Designing a nanobody against an Aha1-like bacterial protein

The target is a bacterial protein containing an Activator of Hsp90 ATPase homologue 1/2-like C-terminal domain, and the sequence here may cover just one domain. The binding site spans a helix, neighboring strands and loops, and mixes hydrophobic with charged side chains.

Target sequence: MDISKTYDLPFAASVVFAAWVSPRSVISPATRIEVDPRPGGKMRVFVDHPGGTDSTNGNFLEFVTNERLRYTWEWNNDGEETEITVDFGKTDIGTRIILTHIGFQKDTSRDMHDAGWDSYVAGLTELLQSSED

Starting nanobody: EVQLVESGGGLVQPGGSLRLSCAASGSIDDNGAMAWYRQAPGKGRELVAGILSNGRTIYADSVKGRFTISRDNAKNTLYLQMNSLRPEDTAVYYCAFAYGEFVSDTSFVYWGQGTLVTVSS

A model of the two together, with the target as the first chain:
Amino acid sequence: MDISKTYDLPFAASVVFAAWVSPRSVISPATRIEVDPRPGGKMRVFVDHPGGTDSTNGNFLEFVTNERLRYTWEWNNDGEETEITVDFGKTDIGTRIILTHIGFQKDTSRDMHDAGWDSYVAGLTELLQSSED
Amino acid sequence: EVQLVESGGGLVQPGGSLRLSCAASGSIDDNGAMAWYRQAPGKGRELVAGILSNGRTIYADSVKGRFTISRDNAKNTLYLQMNSLRPEDTAVYYCAFAYGEFVSDTSFVYWGQGTLVTVSS
């Protein structure tokens, strides 16, 4: 059960990569980001809400600046540890992201994450467009 | 605080149809997502269908083409139209709500009490 997605963003690969691993890139529904942007470093996303806090646990398995990330991803220590790979390719107009996300135990978990990736990339695009001011 | 009350369950023959309703009261975030889960005897709770804050719908493979989730924001009501029902659809069906955009089952913080659907000849 896998996700495979391609996105074309009109920003340099270095800009997209930096935003992807920045704790300042807080994109809804996330409310806080903790990231140690290096091989073996932690990657955690937090969603605070009136009912409590949801959070991820994960570590970078591959960290190739401006080119590739591979990291683990598990919500709320629920036992579904998944793995994300992101390739950042240069294009004439910016960056092509090739994203895979593997290890889902449930089809519905995969489909929720699939929709979540579209929302994340849309939010990232808006954040980067605002930063060009 | 959100309260969720399901209705519309009952006994139905295989091949039949039911429409479940979930009335939500209290303060609902317009950006919230809602879903239907079910739990059959001796099994874990599983997602049946979800409707995200942006209107995108998600269905379990076992119900695709047979079930339709919809939401009436004016009435604060979530629906599940269940067609071509089969004995394996027998379960307690629960309505659930999550704040904002969510990415996993654990994001749902409010749950209803459940409504029983029995599909039996």

Structures and outcomes alike are computed, not measured, with changes in binding read from how a structure prediction model rates each interface. Each trial makes one or more replacements in the baseline, the best design so far. Residues are numbered sequentially along each chain, not by an antibody scheme.

1. Problem: Binder S107, in CDR3, only grazes target D54. What does S107K do? Solution: It is predicted to be tolerated, with no real gain, and the baseline stays. The lysine rests against target D54 without forming a salt bridge, which may be why the opposite charge adds nothing.

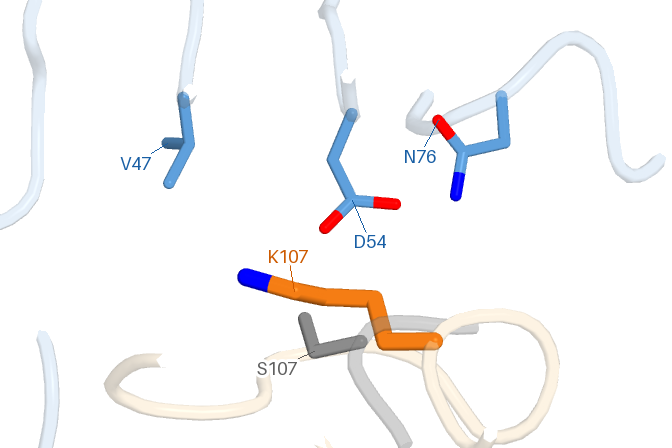
S107K near target V47, D54 and N76, with the old side chain gray, the new one orange and target residues blue. These views use one predicted model apiece and draw its polar contacts as dashes; the discussion ignores those that don't recur across predictions.

2. Problem: Binder I58, in CDR2, lies against D111 and M112 of the target helix. How does I58E fare? Solution: It ranks lower and is dropped. The glutamate cannot be placed reliably, but trading a hydrophobic contact for a negative charge beside target D111 is a plausible cost.

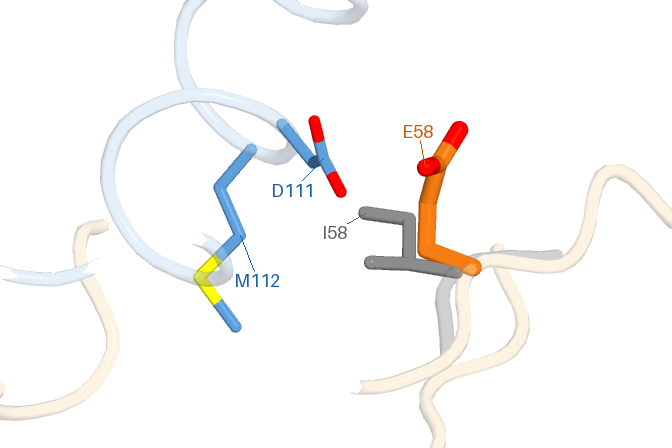
I58E laid onto the earlier design's pose, beside target D111 and M112.

3. Problem: Binder V109, in CDR3, contacts target H49 and G51. What comes of V109T? Solution: The ranking is about level, so valine stays. Threonine keeps the same partners, probably because its shape is similar. Elsewhere, binder V103 takes over from F102 on target M112, and binder Y110 gains a hydrogen bond to the backbone of target G51.

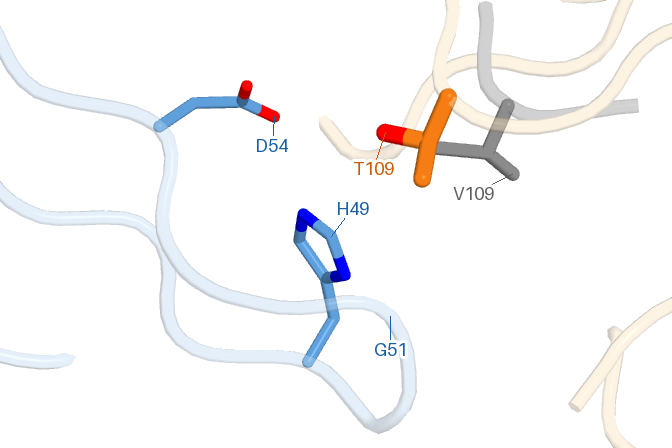
V109T with target H49, G51 and D54.

4. Problem: What if binder I58, against target D111 and M112, becomes polar but uncharged through I58Q? Solution: The variant underperforms in silico and is set aside, with no dependable pose. Since glutamine and glutamate both lose, charge alone is an unlikely explanation, and the nonpolar contact with target M112 probably matters.

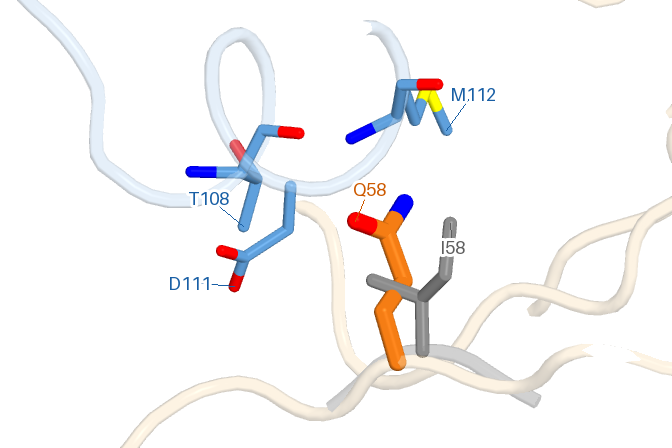
I58Q with target T108, D111 and M112.

5. Problem: How does V109L, a larger hydrophobic side chain where the binder meets target H49 and G51, compare? Solution: The calculation is indifferent, and the baseline holds. Leucine touches the same residues, suggesting that its extra carbon finds nothing useful to fill.

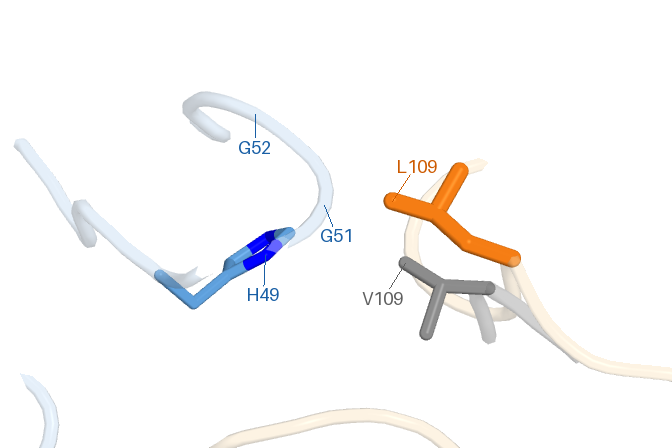
V109L with target H49, G51 and G52.

6. Problem: Binder S104, in CDR3, sits against target W75. What follows from S104T? Solution: It ranks higher and becomes the baseline. Threonine stays on W75, while binder F102 moves from target M112 to W73, W75 and G116, and binder V103 leaves W75. The added methyl group may shape the loop so that F102 reaches this aromatic pocket.

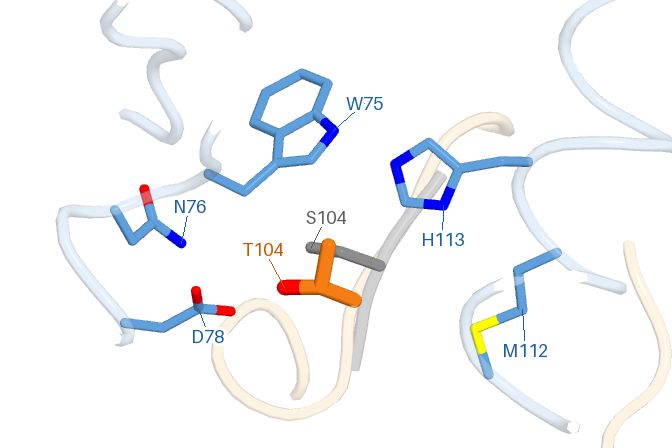
S104T among target W75, N76, D78, M112 and H113.

7. Problem: Binder R56, in CDR2, forms salt bridges with target D114 and D118 and touches A115, but lies near the target's positive K5. What is the effect of R56I? Solution: It is disfavored by the calculation, so arginine stays. Isoleucine only brushes target A115 and S119, and binder F102 loses target W73 and G116. The salt bridges apparently outweigh any repulsion from K5.

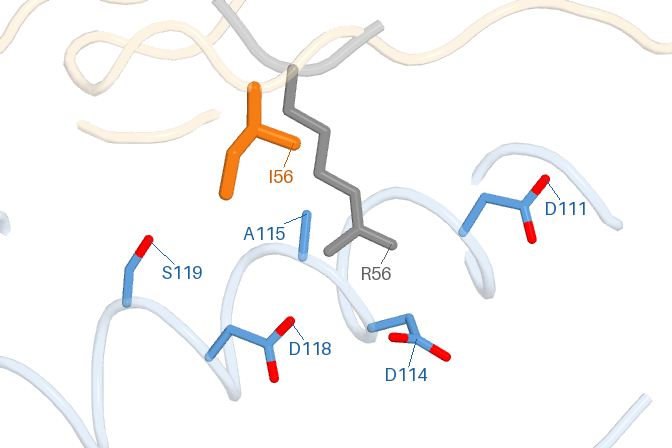
R56I facing target D114, A115, D118 and S119.

8. Problem: Binder G100, in CDR3, has marginal contact with target P29. What happens with G100V? Solution: It ranks about the same and is not adopted. Valine reaches target V47 and D54, but binder F102 loses target W73, so gain and loss may cancel.

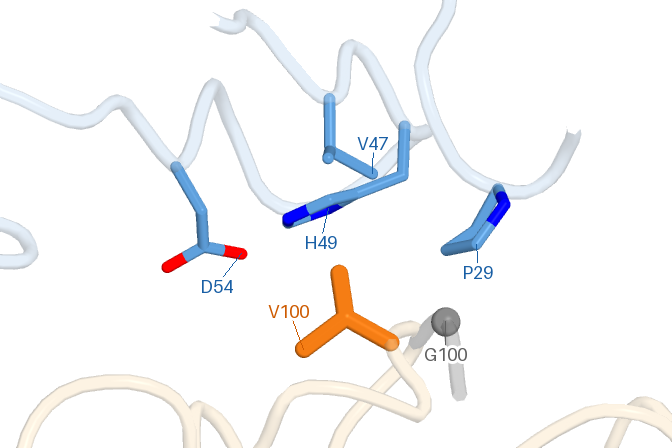
G100V with target P29, V47, H49 and D54.

9. Problem: In CDR3, binder E101 rests on target P29, and binder T106 hydrogen-bonds to target N76. How does E101H+T106Y perform? Solution: The pair is predicted to be damaging and is discarded. Neither new side chain has a trustworthy placement, so contacts cannot explain the loss or assign it to either replacement.

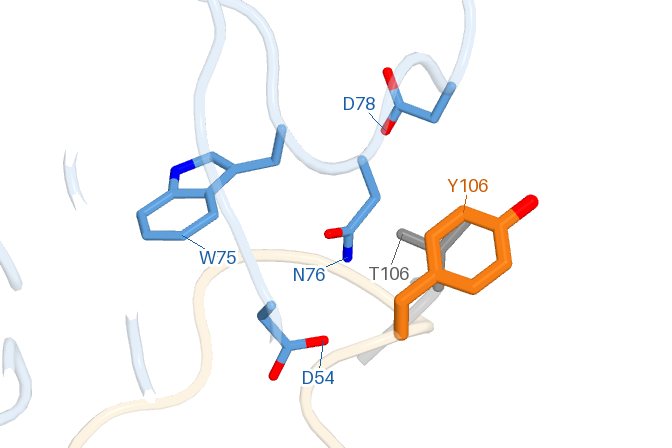
T106Y with target D54, W75, N76 and D78.

10. Problem: Binder I58 now touches target T108, D111 and M112, while binder T106 bonds to target N76. What about I58Y+T106R? Solution: This variant ranks far lower, leaving the baseline unchanged. Its pose is uncertain. Both positions may lack room for bulky side chains, though their effects cannot be separated.

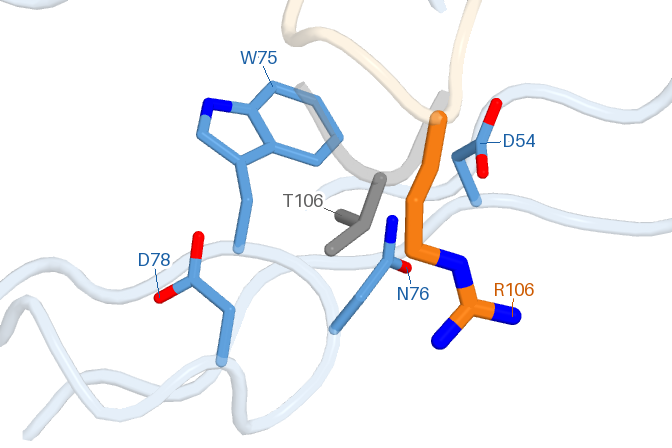
T106R with target D54, W75, N76 and D78.

11. Problem: In the baseline, binder S107 hydrogen-bonds to target D54, and binder V109 scarcely reaches target H49. Where does S107T+V109S land? Solution: It outperforms the baseline by a wide margin in silico, and both replacements carry forward. T107 lies against target D54 and W75, while binder S109 only skims target H49 and D54. Binder N31 and N54 gain hydrogen bonds to target S28 and S119 respectively, and binder L52 gains contact with target A115. The whole nanobody may be seated better, but neither replacement can take the credit alone.

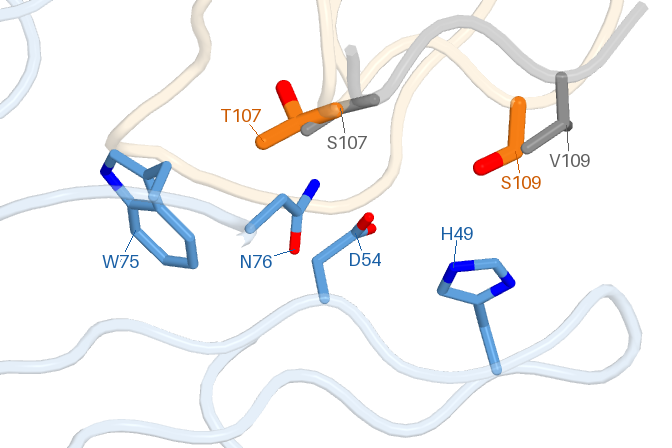
S107T+V109S with target H49, D54, W75 and N76.

12. Problem: Binder F102 is now surrounded by target W73, W75, H113, G116, W117 and Y120. What does the added hydroxyl of F102Y do? Solution: The calculation strongly disfavors it, and phenylalanine stays. Tyrosine contacts only target P29 and W75, and the hydrogen bonds from binder N31 and N54 disappear. The pocket probably cannot accommodate the longer ring with its polar tip.

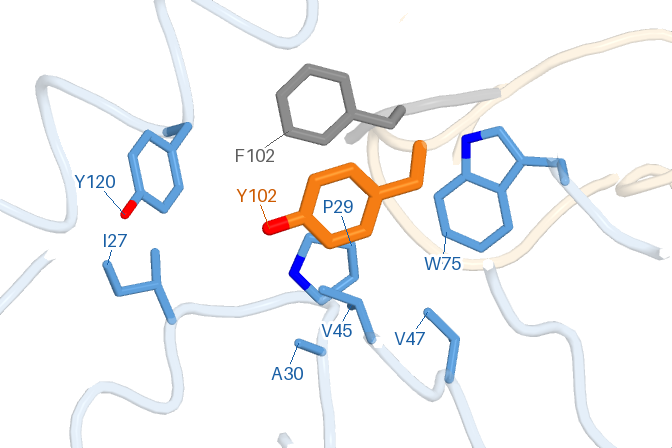
F102Y near target I27, P29, V47, W75 and Y120.

13. Problem: Binder L52, in CDR2, covers target M112 and A115. Binder Y110, in CDR3, lies against target H49 and G51, hydrogen-bonding to H49 and the G51 backbone. How does L52Y+Y110F fare? Solution: It ranks far lower and is dropped. Y52 keeps target A115 and bonds to the M112 backbone, but F110 has no stable contact. The missing hydroxyl at 110, crowding at 52, or both could be responsible.

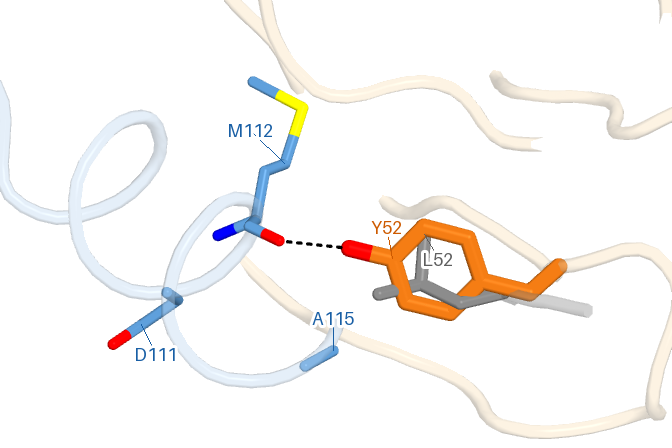
L52Y with target D111, M112 and A115.

14. Problem: Binder E101 touches target P29 and S119. What results from E101F? Solution: The replacement is predicted to be advantageous and joins the baseline. Phenylalanine keeps those partners and adds target I27, G116 and Y120. A nonpolar ring likely suits this largely hydrophobic patch between loop and helix better than a carboxylate does.

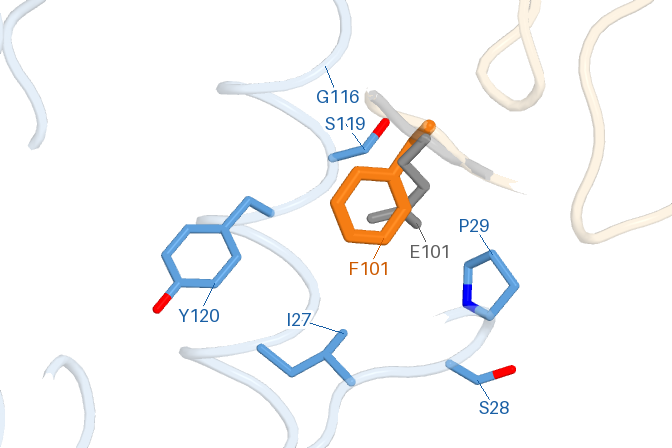
E101F among target I27, P29, G116, S119 and Y120.

15. Problem: Binder F101 spans target I27, P29, G116, S119 and Y120, and binder F102 fills the aromatic pocket. How does F101Y+F102Y compare? Solution: It underperforms badly in silico, so both phenylalanines remain. Y101 gains target S28 but loses I27 and Y120, while Y102 loses target H113, G116 and W117. Given trial 12, F102Y could account for the drop, leaving the effect of F101Y unknown.

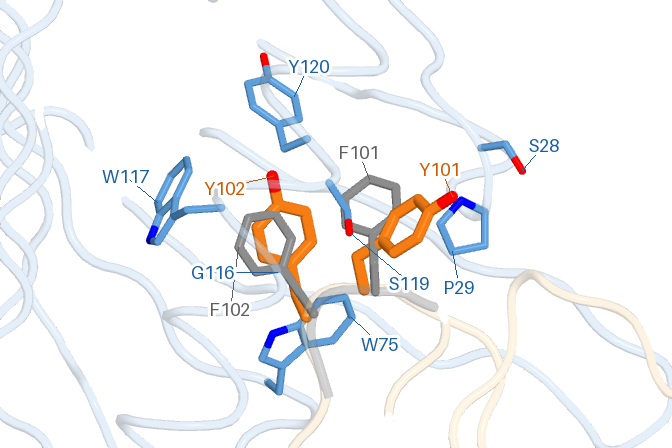
F101Y+F102Y with target S28, P29, W75, G116, S119 and Y120.

16. Problem: With binder F102 in the pocket around target W73, W75 and Y120, and binder S109 just grazing target H49 and D54, what does F102M+S109A do? Solution: It ranks lower and is not kept. Methionine retains much of the pocket but loses target Y120 and meets W75 through a backbone hydrogen bond. A109 hardly reaches target H49, and binder Y110 loses its hydrogen bond to that histidine. A flexible chain may fill the pocket less well than a ring, although the alanine could also contribute.

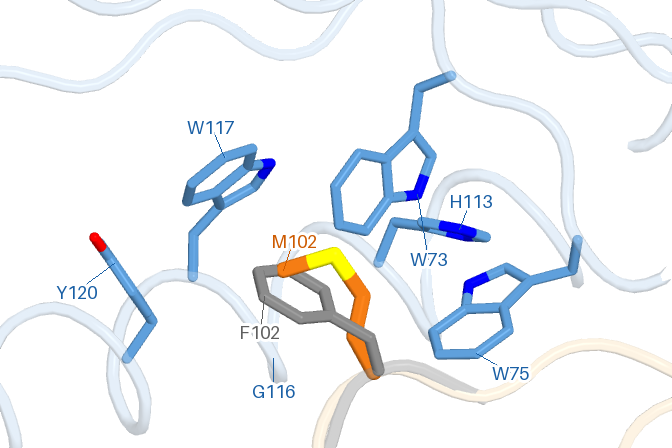
F102M among target W73, W75, H113, G116, W117 and Y120.

17. Problem: Binder G100 still lightly brushes target P29. What is the effect of G100A? Solution: The calculation disfavors it, and glycine stays. Alanine makes the same faint contact, binder T104 loses a hydrogen bond to target S109, and binder F108 gains target M112. The contacts do not explain why alanine loses when the larger valine is tolerated in an earlier baseline.

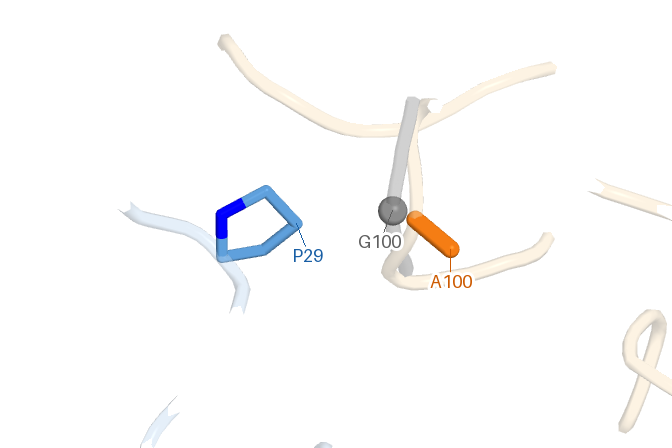
G100A beside target P29.

18. Problem: Binder Y110 holds target H49 and G51 through packing and hydrogen bonds. How does Y110W perform? Solution: It is predicted to be damaging, so tyrosine stays. Tryptophan covers target H49, P50 and G51 but makes neither hydrogen bond, suggesting that a larger ring cannot make up for the hydroxyl.

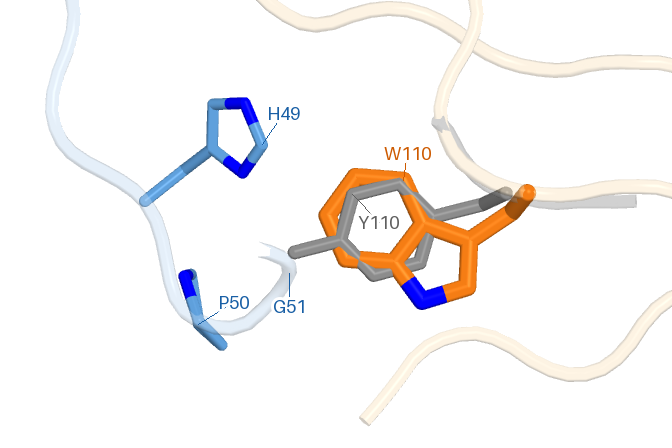
Y110W with target H49, P50 and G51.

The best design overall carries E101F+S104T+S107T+V109S, all in CDR3. It ranks far higher than the starting nanobody, and its interface is predicted with confidence.

Final sequence: EVQLVESGGGLVQPGGSLRLSCAASGSIDDNGAMAWYRQAPGKGRELVAGILSNGRTIYADSVKGRFTISRDNAKNTLYLQMNSLRPEDTAVYYCAFAYGFFVTDTTFSYWGQGTLVTVSS

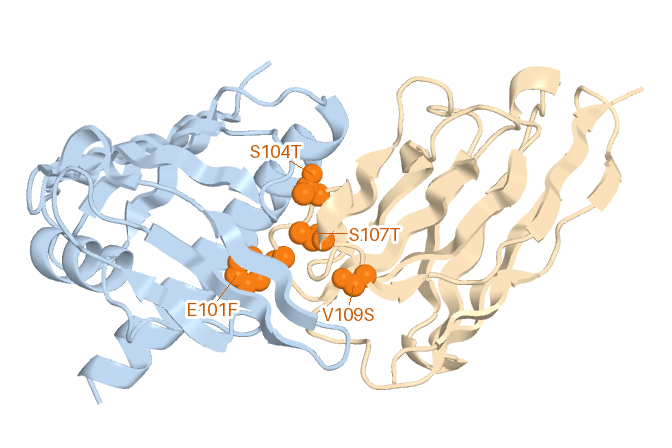
The final complex, with the target pale blue, the binder pale orange and side chains that differ from the start as orange spheres.

The predictions favor a binder built around neighboring nonpolar rings: F102 in the pocket of target W73, W75, H113, G116, W117 and Y120, and F101 on the patch around target I27 and P29. They also favor threonine at binder 104, against target W75, and the combination of threonine at 107 with serine at 109.

Around that core, the preferred binder keeps hydrophobic I58 and L52 on target M112, positive R56 by target D114, and Y110 hydrogen-bonded to target H49 and G51. The calculations argue against a hydroxyl on ring 102, polar side chains at 58, alanine at 100, and giving up the charge at 56 or the tyrosine at 110. Bulky residues at binder 52 and 106 are also suspect, though they appear only in paired replacements.